# Side-chain swaps in a minibinder for an SDR oxidoreductase

The target was a bacterial SDR family NAD(P)-dependent oxidoreductase.

Target sequence: MTAKLTGTVALVTGASSGIGDATARRLAEHGATLAILGRRRDRLDTLVADIEAAGGAALTVEADITDRAQAENAVATVIERFGRLDILVNNAGLMLLGPVVGADVDEWERMIAVNQKGLLYMTNAALPHLLAAAKDGLREVADIVNVSSIAGRQAWANYGVYNMTKFGVNGFTEALRQEVTQKHVRVGVIEPGAVATELVSHNNETMPCAPARSTTSAYRTSPDGSFSSPSTRRRR

Starting binder: MKRVEVEEDEKGRIIYIIISDDEDSEEELDELSAFMLLYLLLPPPEKPGQLRTIIVNISEEQYEELKKQ

This is the structural model for those sequences.
């Protein structure tokens, strides 16, 4: 069976755990060369080693995407090393829940920085290269996939700023699609549903852990569990 | 068991919705999400396209709430 992504280069943010880790492994299995971006070099290096042991190619890119220069340099590193960028997966995310009254506003700023600014910086840096790859004869397309959340469609008590960031991602993503789809950059969104408390453990409490998976209310009636891209928590 | 609905919203966006009352672990949801993400990338090249959205693993009750919106 021919590997469908042979010759492509994919950059995955938040790749040290969760959806990012799983996505990087699956892309590599289908022939993509991986740049795996995050803050925890030790975890990223382990993922690279696993990909290479299975016959793939990967590169660790340690970066804080909330720093514009670091996001720009991360993309430049990928281009310097692999000469192209075909797939951007904006997966990095941070979910810090709590009531508005008495909130630690620094947590709000961190969620905005990771979930929105970081995504914007990575997208801005990557887009010229994605447009170039889409014109290349390899697949004649390039891809952006944003990992959002069901919290980008439904709002609940204690999710206020997190909801705001994910609703914003959904809106930005559609506007971007309109701008680039005729230039053959495909734009997609994954919106994970509610998960067990263990998923929310990346949300420390200051990192509260939503109830275990047994709080299925987050994807049954109304979410009161955690909704995040399975976070690739750094510094917590 | 999981089931899939395919819907088109007011803006013509195609939405795939995976519905399940199963008690998936974090790892199971991560793997399903990664599989669905890969599914977006493997089809033959398409140009131009609508935004492709996949809502992963919501309950029947949550799906009914979405339909009310």
């Amino acid at each position: 069976m021919t590997a469908k992504l042979t010759g492509t280069v994919a950059l995955v943010t938040g790749a040290s755990s969760g959806i990012g880790d799983a996505t990087a492994r699956r892309l590599a299995e289908h022939g993509a060369t991986l740049a795996i971006l995050g803050r925890r070099r030790d975890r990223l290096d382990t993922l690279v080693a696993d990909i290479e042991a299975a016959g793939g190619a990967a590169l660790t890119v340690e970066a804080d995407i909330t720093d514009r220069a670091q996001a720009e340099n991360a993309v430049a590193t990928v281009i310097e090393r692999f000469g192209r960028l075909d797939i951007l997966v904006n997966n990095a995310g941070l979910m810090l829940l709590g009531p508005v009254v008495g909130a630690d506003v620094d947590e709000w700023e961190r969620m905005i920085a990771v979930n929105q600014k970081g995504l914007l910086y990575m997208t801005n840096a990557a887009l010229p290269h994605l447009l170039a790859a889409a014109k290349d004869g390899l697949r004649e397309v390039a891809d952006i996939v944003n990992v959002s959340s069901i919290a980008g469609r439904q709002a609940w008590a204690n999710y206020g700023v997190y909801n705001m960031t994910k609703f914003g991602v959904n809106g930005f993503t559609e506007a971007l699609r309109q701008e680039v789809t005729q230039k053959h950059v495909r734009v997609g969104v994954i919106e994970p549903g509610a998960v067990a408390t263990e998923l929310v453990s990346h949300n420390n409490e200051t990192m509260p852990c939503a109830p275990a998976r047994s709080t299925t209310s987050a994807y049954r009636t109304s979410p009161d569990g955690s909704f995040s891209s399975p976070s690739t928590r750094r510094r917590r | 068991m999981k089931r899939v609905e395919v819907e088109e919203d007011e803006k013509g966006r195609i939405i795939y919705i995976i519905i399940s009352d199963d008690e998936d672990s974090e790892e199971e949801l991560d793997e399903l999400s990664a599989f669905m993400l890969l599914y977006l990338l493997l089809p033959p090249p398409e140009k131009p396209g609508q935004l492709r959205t996949i809502i992963v693993n919501i309950s029947e009750e949550q799906y009914e709430e979405l339909k009310k919106q």

Every structure and binding effect here was computed, not measured.

## The binder's loops and second helix

Our first candidate was S25D/I58P. Loop residue Ser25 had no lasting target contact, while Ile58 rested on target Ile150. Predicted affinity fell, so the starting design remained the parent, meaning the best so far. Proline only grazed that isoleucine, and although binder Gln62 gained contacts, they may not have compensated.

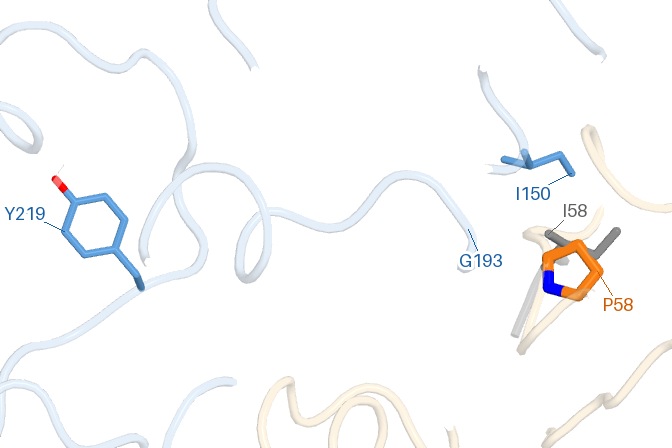
I58P near target Ile150, with the old side chain gray, the new orange and target residues blue. Here and below, any dashes link polar atoms that lie close in one sampled model; the description keeps to bonds found in a majority of the models.

In D24W/Q62I, Asp24 had brushed target Arg213, and second-helix Gln62 had skimmed target Gln154 and Trp156. Predicted binding was essentially unchanged, and the parent stayed. Tryptophan found no steady partner and isoleucine just reached target Ile150, suggesting that both positions were peripheral.

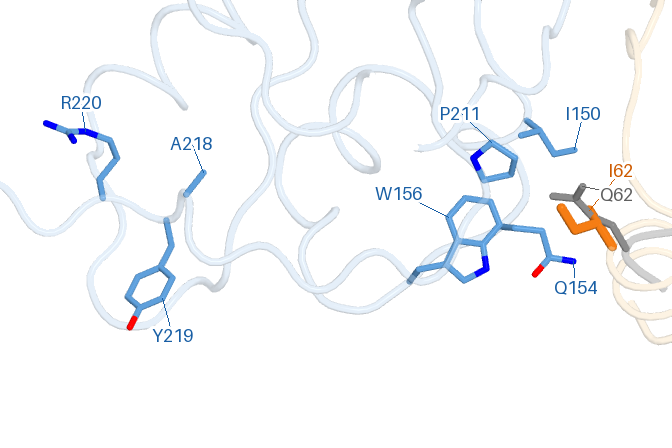
Q62I with target Ile150, Gln154 and Trp156.

## The first helix and second strand

Next came R13N/L37I. Second-strand Arg13 had leaned on target Glu174, and first-helix Leu37 on a largely hydrophobic patch of target Thr23, Val89, Val145 and Ile190. Predicted affinity rose, and this became the parent. Ile37 kept the same partners, while Asn13 hydrogen-bonded to target Glu174 and Arg177. Either those bonds or isoleucine's different branching could have helped.

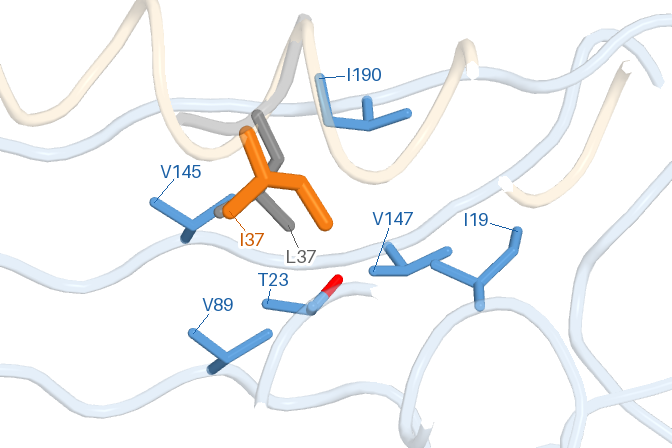
L37I among target Thr23, Val89, Val145 and Ile190.

F35D/I37Y replaced that isoleucine along with Phe35, which lay against target Arg26. The pair was predicted to weaken binding greatly. Asp35 formed a salt bridge with the arginine and Tyr37 hydrogen-bonded to target Asn91, but the binder shifted and lost contacts with target Glu174. Accommodating the larger ring may have cost more than the new bonds returned.

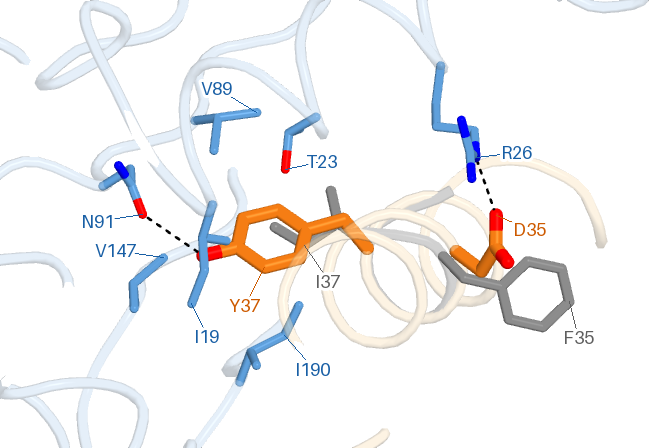
F35D/I37Y with target Arg26, Val89, Asn91 and Ile190.

I15N/L29Y changed two residues with faint contacts: strand residue Ile15 with target Arg153, and helix residue Leu29 with target Val195. This candidate was far inferior by the score. Asn15 had no stable partner, Tyr29 settled on target Gly18 and Ile19, and binder Ile37 left target Val89. Perhaps tyrosine displaced the helix, or asparagine destabilized the strand.

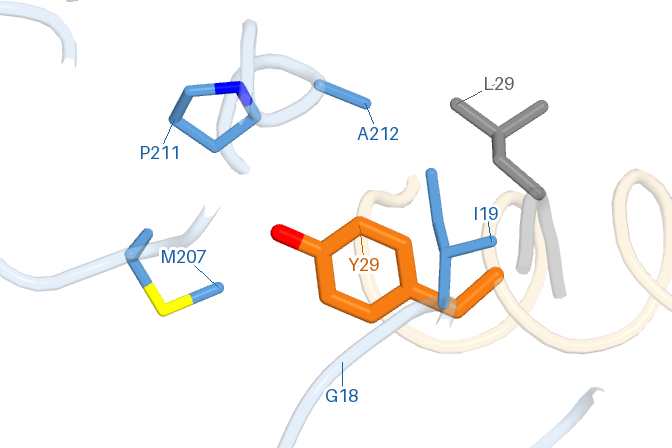
L29Y by target Gly18 and Ile19, with the old binder overlaid on the new pose.

I15T/I37Y also altered Ile15, near target Arg153, now together with Ile37 in the hydrophobic patch. The swaps were expected to reduce affinity. Thr15 made no lasting contact, and Tyr37 sat outside the patch, hydrogen-bonded to target His30. That relocation suggested a poor fit for tyrosine at the original site.

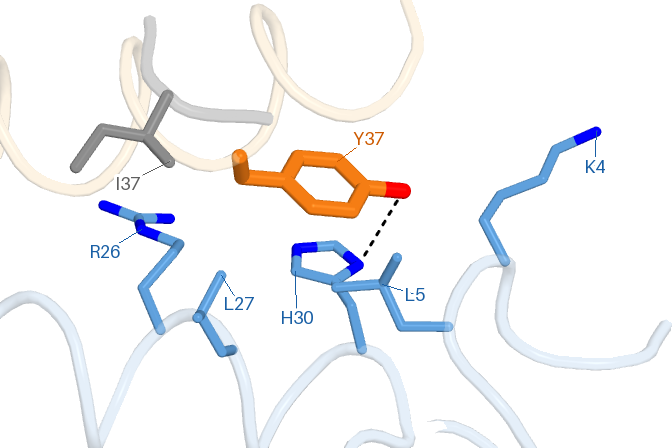
I37Y near target Lys4, Leu5, Arg26 and His30, with the old binder superimposed.

In E26Q/A34I, loop residue Glu26 had grazed target Arg220, and helical Ala34 had nestled against target Ala22 and Thr23. Predicted affinity fell sharply. Ile34 met target Arg26 instead, and binder residues Asp30, Ser33 and Ile37 lost contacts. Alanine's small size had probably let the helix lie close.

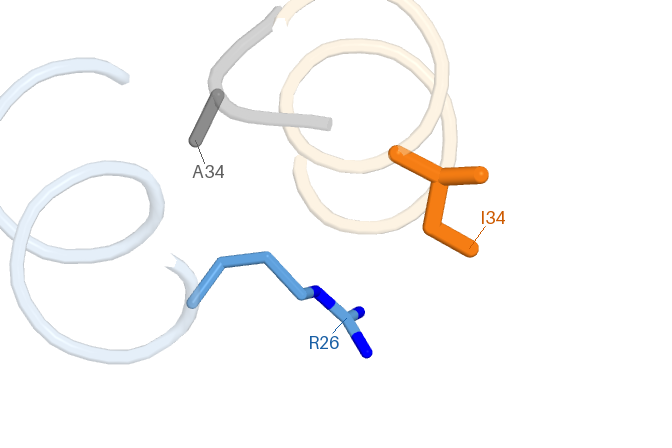
A34I beside target Arg26, with the old binder overlaid on the new pose.

## The paired strand and its surroundings

E31Q/I55Q involved Glu31, salt-bridged to target Arg26, and third-strand Ile55, lying across target Ile150, Arg153 and Glu191. Binding was predicted to weaken greatly. Gln31 and Gln55 hydrogen-bonded to target Arg26 and Glu191, respectively, apparently poor substitutes for a charge pair and broad nonpolar packing.

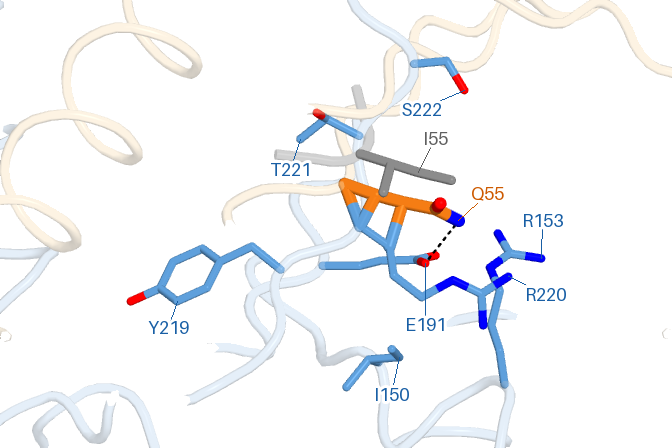
I55Q with target Ile150, Arg153 and Glu191.

N13F/L66F put phenylalanines in place of Asn13, bonded to target Glu174 and Arg177, and second-helix Leu66, against target Ile150 and Gln154. By the score, it was far inferior. No reliable binding arrangement emerged, so contacts could not explain why.

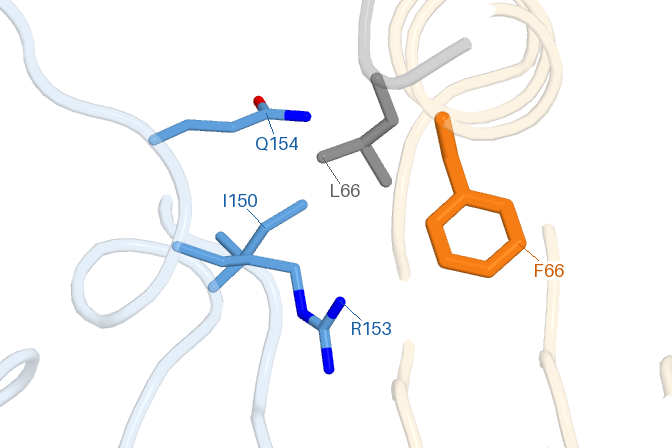
L66F with target Ile150, Arg153 and Gln154.

E26S/V56N changed Glu26, near target Arg220, and Val56, whose backbone paired with target Glu191 and Gly193. Predicted affinity fell. Ser26 brushed target Tyr219 and Asn56 preserved the pairing, but binder Leu40 lost target Gly188 and Ile190. Asparagine, less suited to strands than valine, may have disturbed the binder's seating.

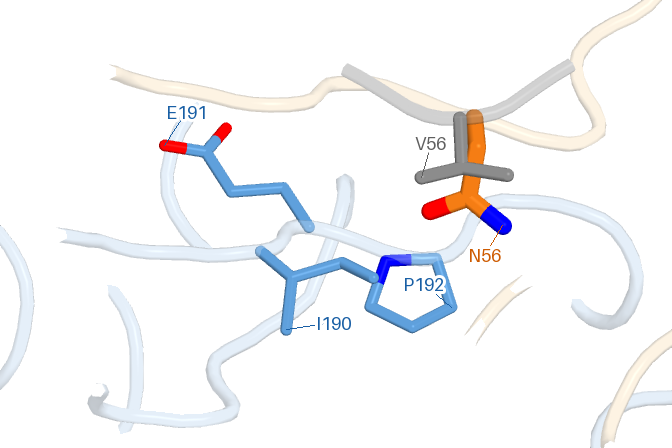
V56N alongside target Ile190, Glu191 and Pro192.

For D24W/Q69D, Asp24 had no steady partner, and terminal Gln69 lightly touched target Arg153 and Gln154. Expected affinity held about level, and neither swap was kept. Trp24 stayed unengaged and Asp69 skimmed target Gln154, so presumably little was at stake.

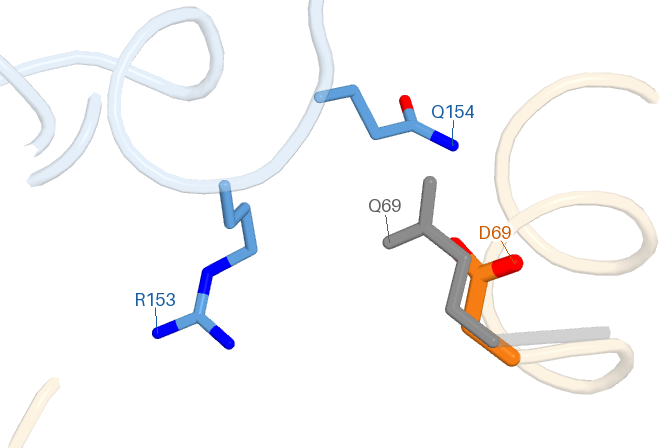
Q69D near target Arg153 and Gln154.

P45W/I55F enlarged loop residue Pro45, just reaching target Arg186, and Ile55, on target Ile150, Arg153 and Glu191. Predicted binding hardly changed, leaving the parent in place. Both new rings kept those partners, although binder Asn13 lost its bond to target Glu174. Position 55 seemed to tolerate a larger hydrophobic group.

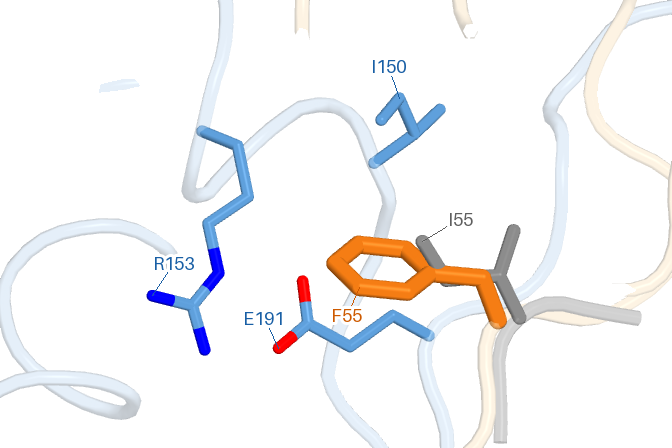
I55F against target Ile150, Arg153 and Glu191.

## Across the helix, strands and loops

With F35E/I37Y we returned to Phe35, on target Arg26, and Ile37, in the hydrophobic patch. Predicted affinity fell steeply. Both replacements retained those contacts, yet binder Glu31 lost its salt bridge, and Asp30 and Ala34 lost some packing. Crowding by tyrosine would fit all three Tyr37 candidates, though that swap was never tested alone.

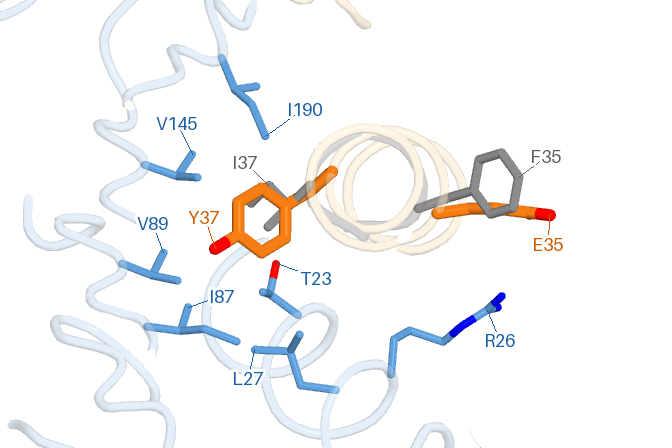
F35E/I37Y with target Thr23, Arg26, Val89 and Ile190.

D24M/T53K exchanged the unengaged Asp24 and third-strand Thr53, which rested on target Val189 and Glu191. This was expected to reduce affinity. Met24 gained a backbone hydrogen bond to target Ala196, but Lys53 sat near target Arg153, where repulsion between positive charges plausibly outweighed it.

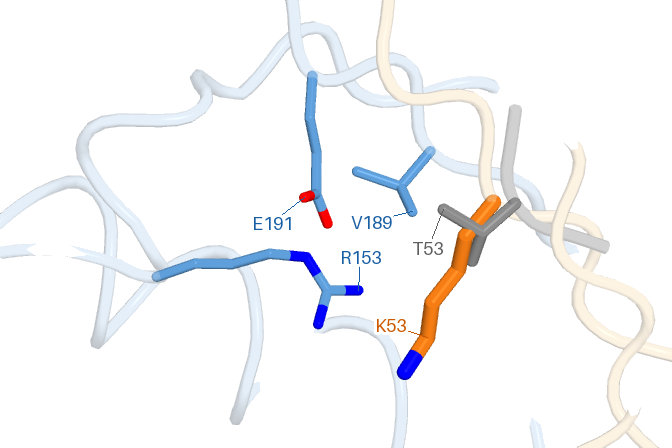
T53K with target Arg153, Val189 and Glu191.

In M36W/G49T, helical Met36 had brushed target Ile190, while the loop backbone at Gly49 had hydrogen-bonded to target Arg177 and Thr181. The candidate was inferior by the score. Trp36 remained marginal, and Thr49 lost hold of the target. The loop may have needed glycine's backbone freedom.

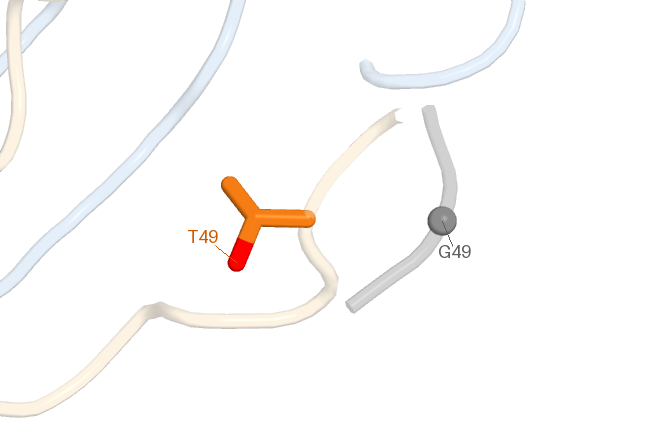
G49T with the old binder superimposed and no target residue close enough to draw.

D24I/F35L placed aliphatic side chains at Asp24, still without a partner, and Phe35, against target Arg26. The pair was predicted to strengthen binding, and both swaps entered the parent. Ile24 made no steady contact and Leu35 only grazed the arginine, so the contacts did not explain the gain or reveal which swap mattered.

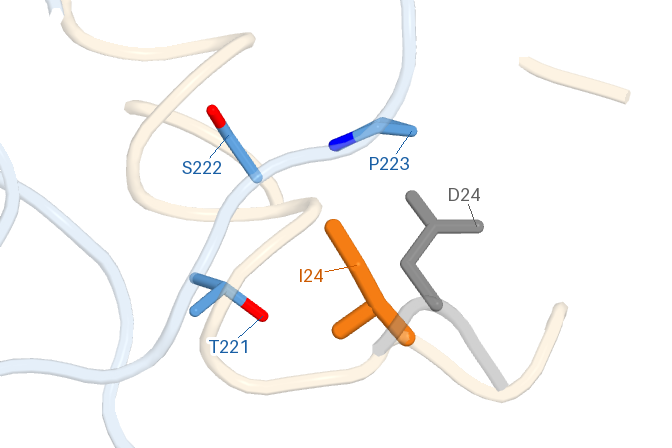
D24I with target Thr221, Ser222 and Pro223.

N13Q/T53F lengthened Asn13, bonded to target Glu174 and Arg177, and enlarged Thr53, on target Val189 and Glu191. Predicted affinity fell a long way. Gln13 lost those bonds, and Phe53 lay on target Ile190 as the binder shifted. Extra length or bulk at either site could have been responsible.

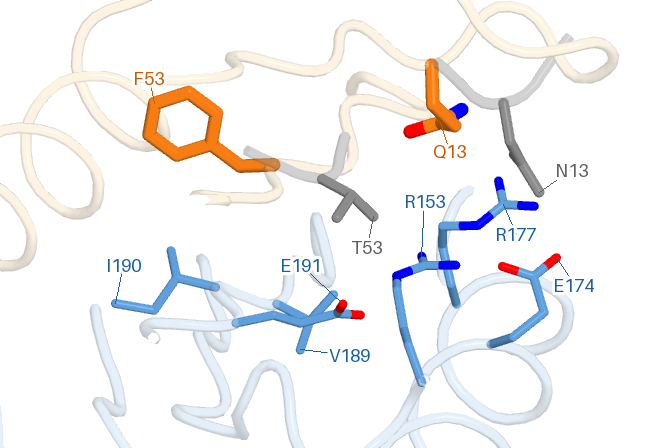
N13Q/T53F with target Glu174, Arg177, Val189 and Ile190.

## The whole interface

The best design carried R13N/D24I/F35L/L37I. It was far superior to the start by the score, with a confidently predicted interface.

Final binder: MKRVEVEEDEKGNIIYIIISDDEISEEELDELSALMILYLLLPPPEKPGQLRTIIVNISEEQYEELKKQ

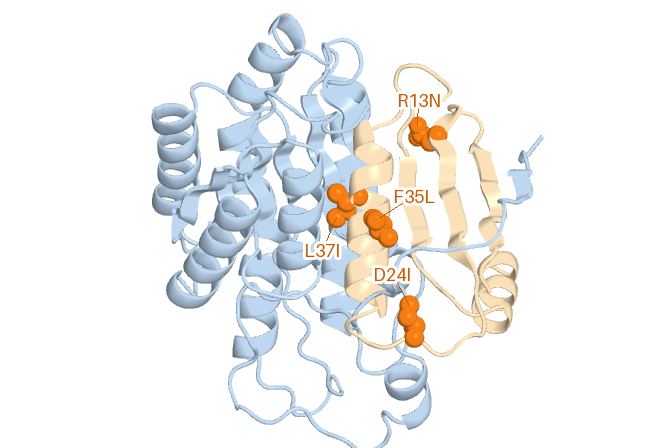
The final complex, with the target pale blue, the binder pale orange and side chains changed from the start as orange spheres.

So what did this target want? The predictions favored a closely seated first helix: small Ala34, aliphatic Ile37, Leu40 and Leu41 on the target's hydrophobic surface, and acidic Glu31 opposite target Arg26. They also favored backbone pairing of binder residues 52, 54 and 56 with target Val189, Glu191 and Gly193, supported by compact Thr53, a hydrophobic residue at 55 and strand-friendly Val56. Short, polar Asn13 and flexible Gly49 supplied hydrogen bonds to target Arg177.

Because swaps came in pairs, these preferences remained inferences. With that caution, the predictions argued against bulk at binder position 34, tyrosine at 37, lysine or phenylalanine at 53, and polar amides at 55 or 56, even where they offered a new hydrogen bond.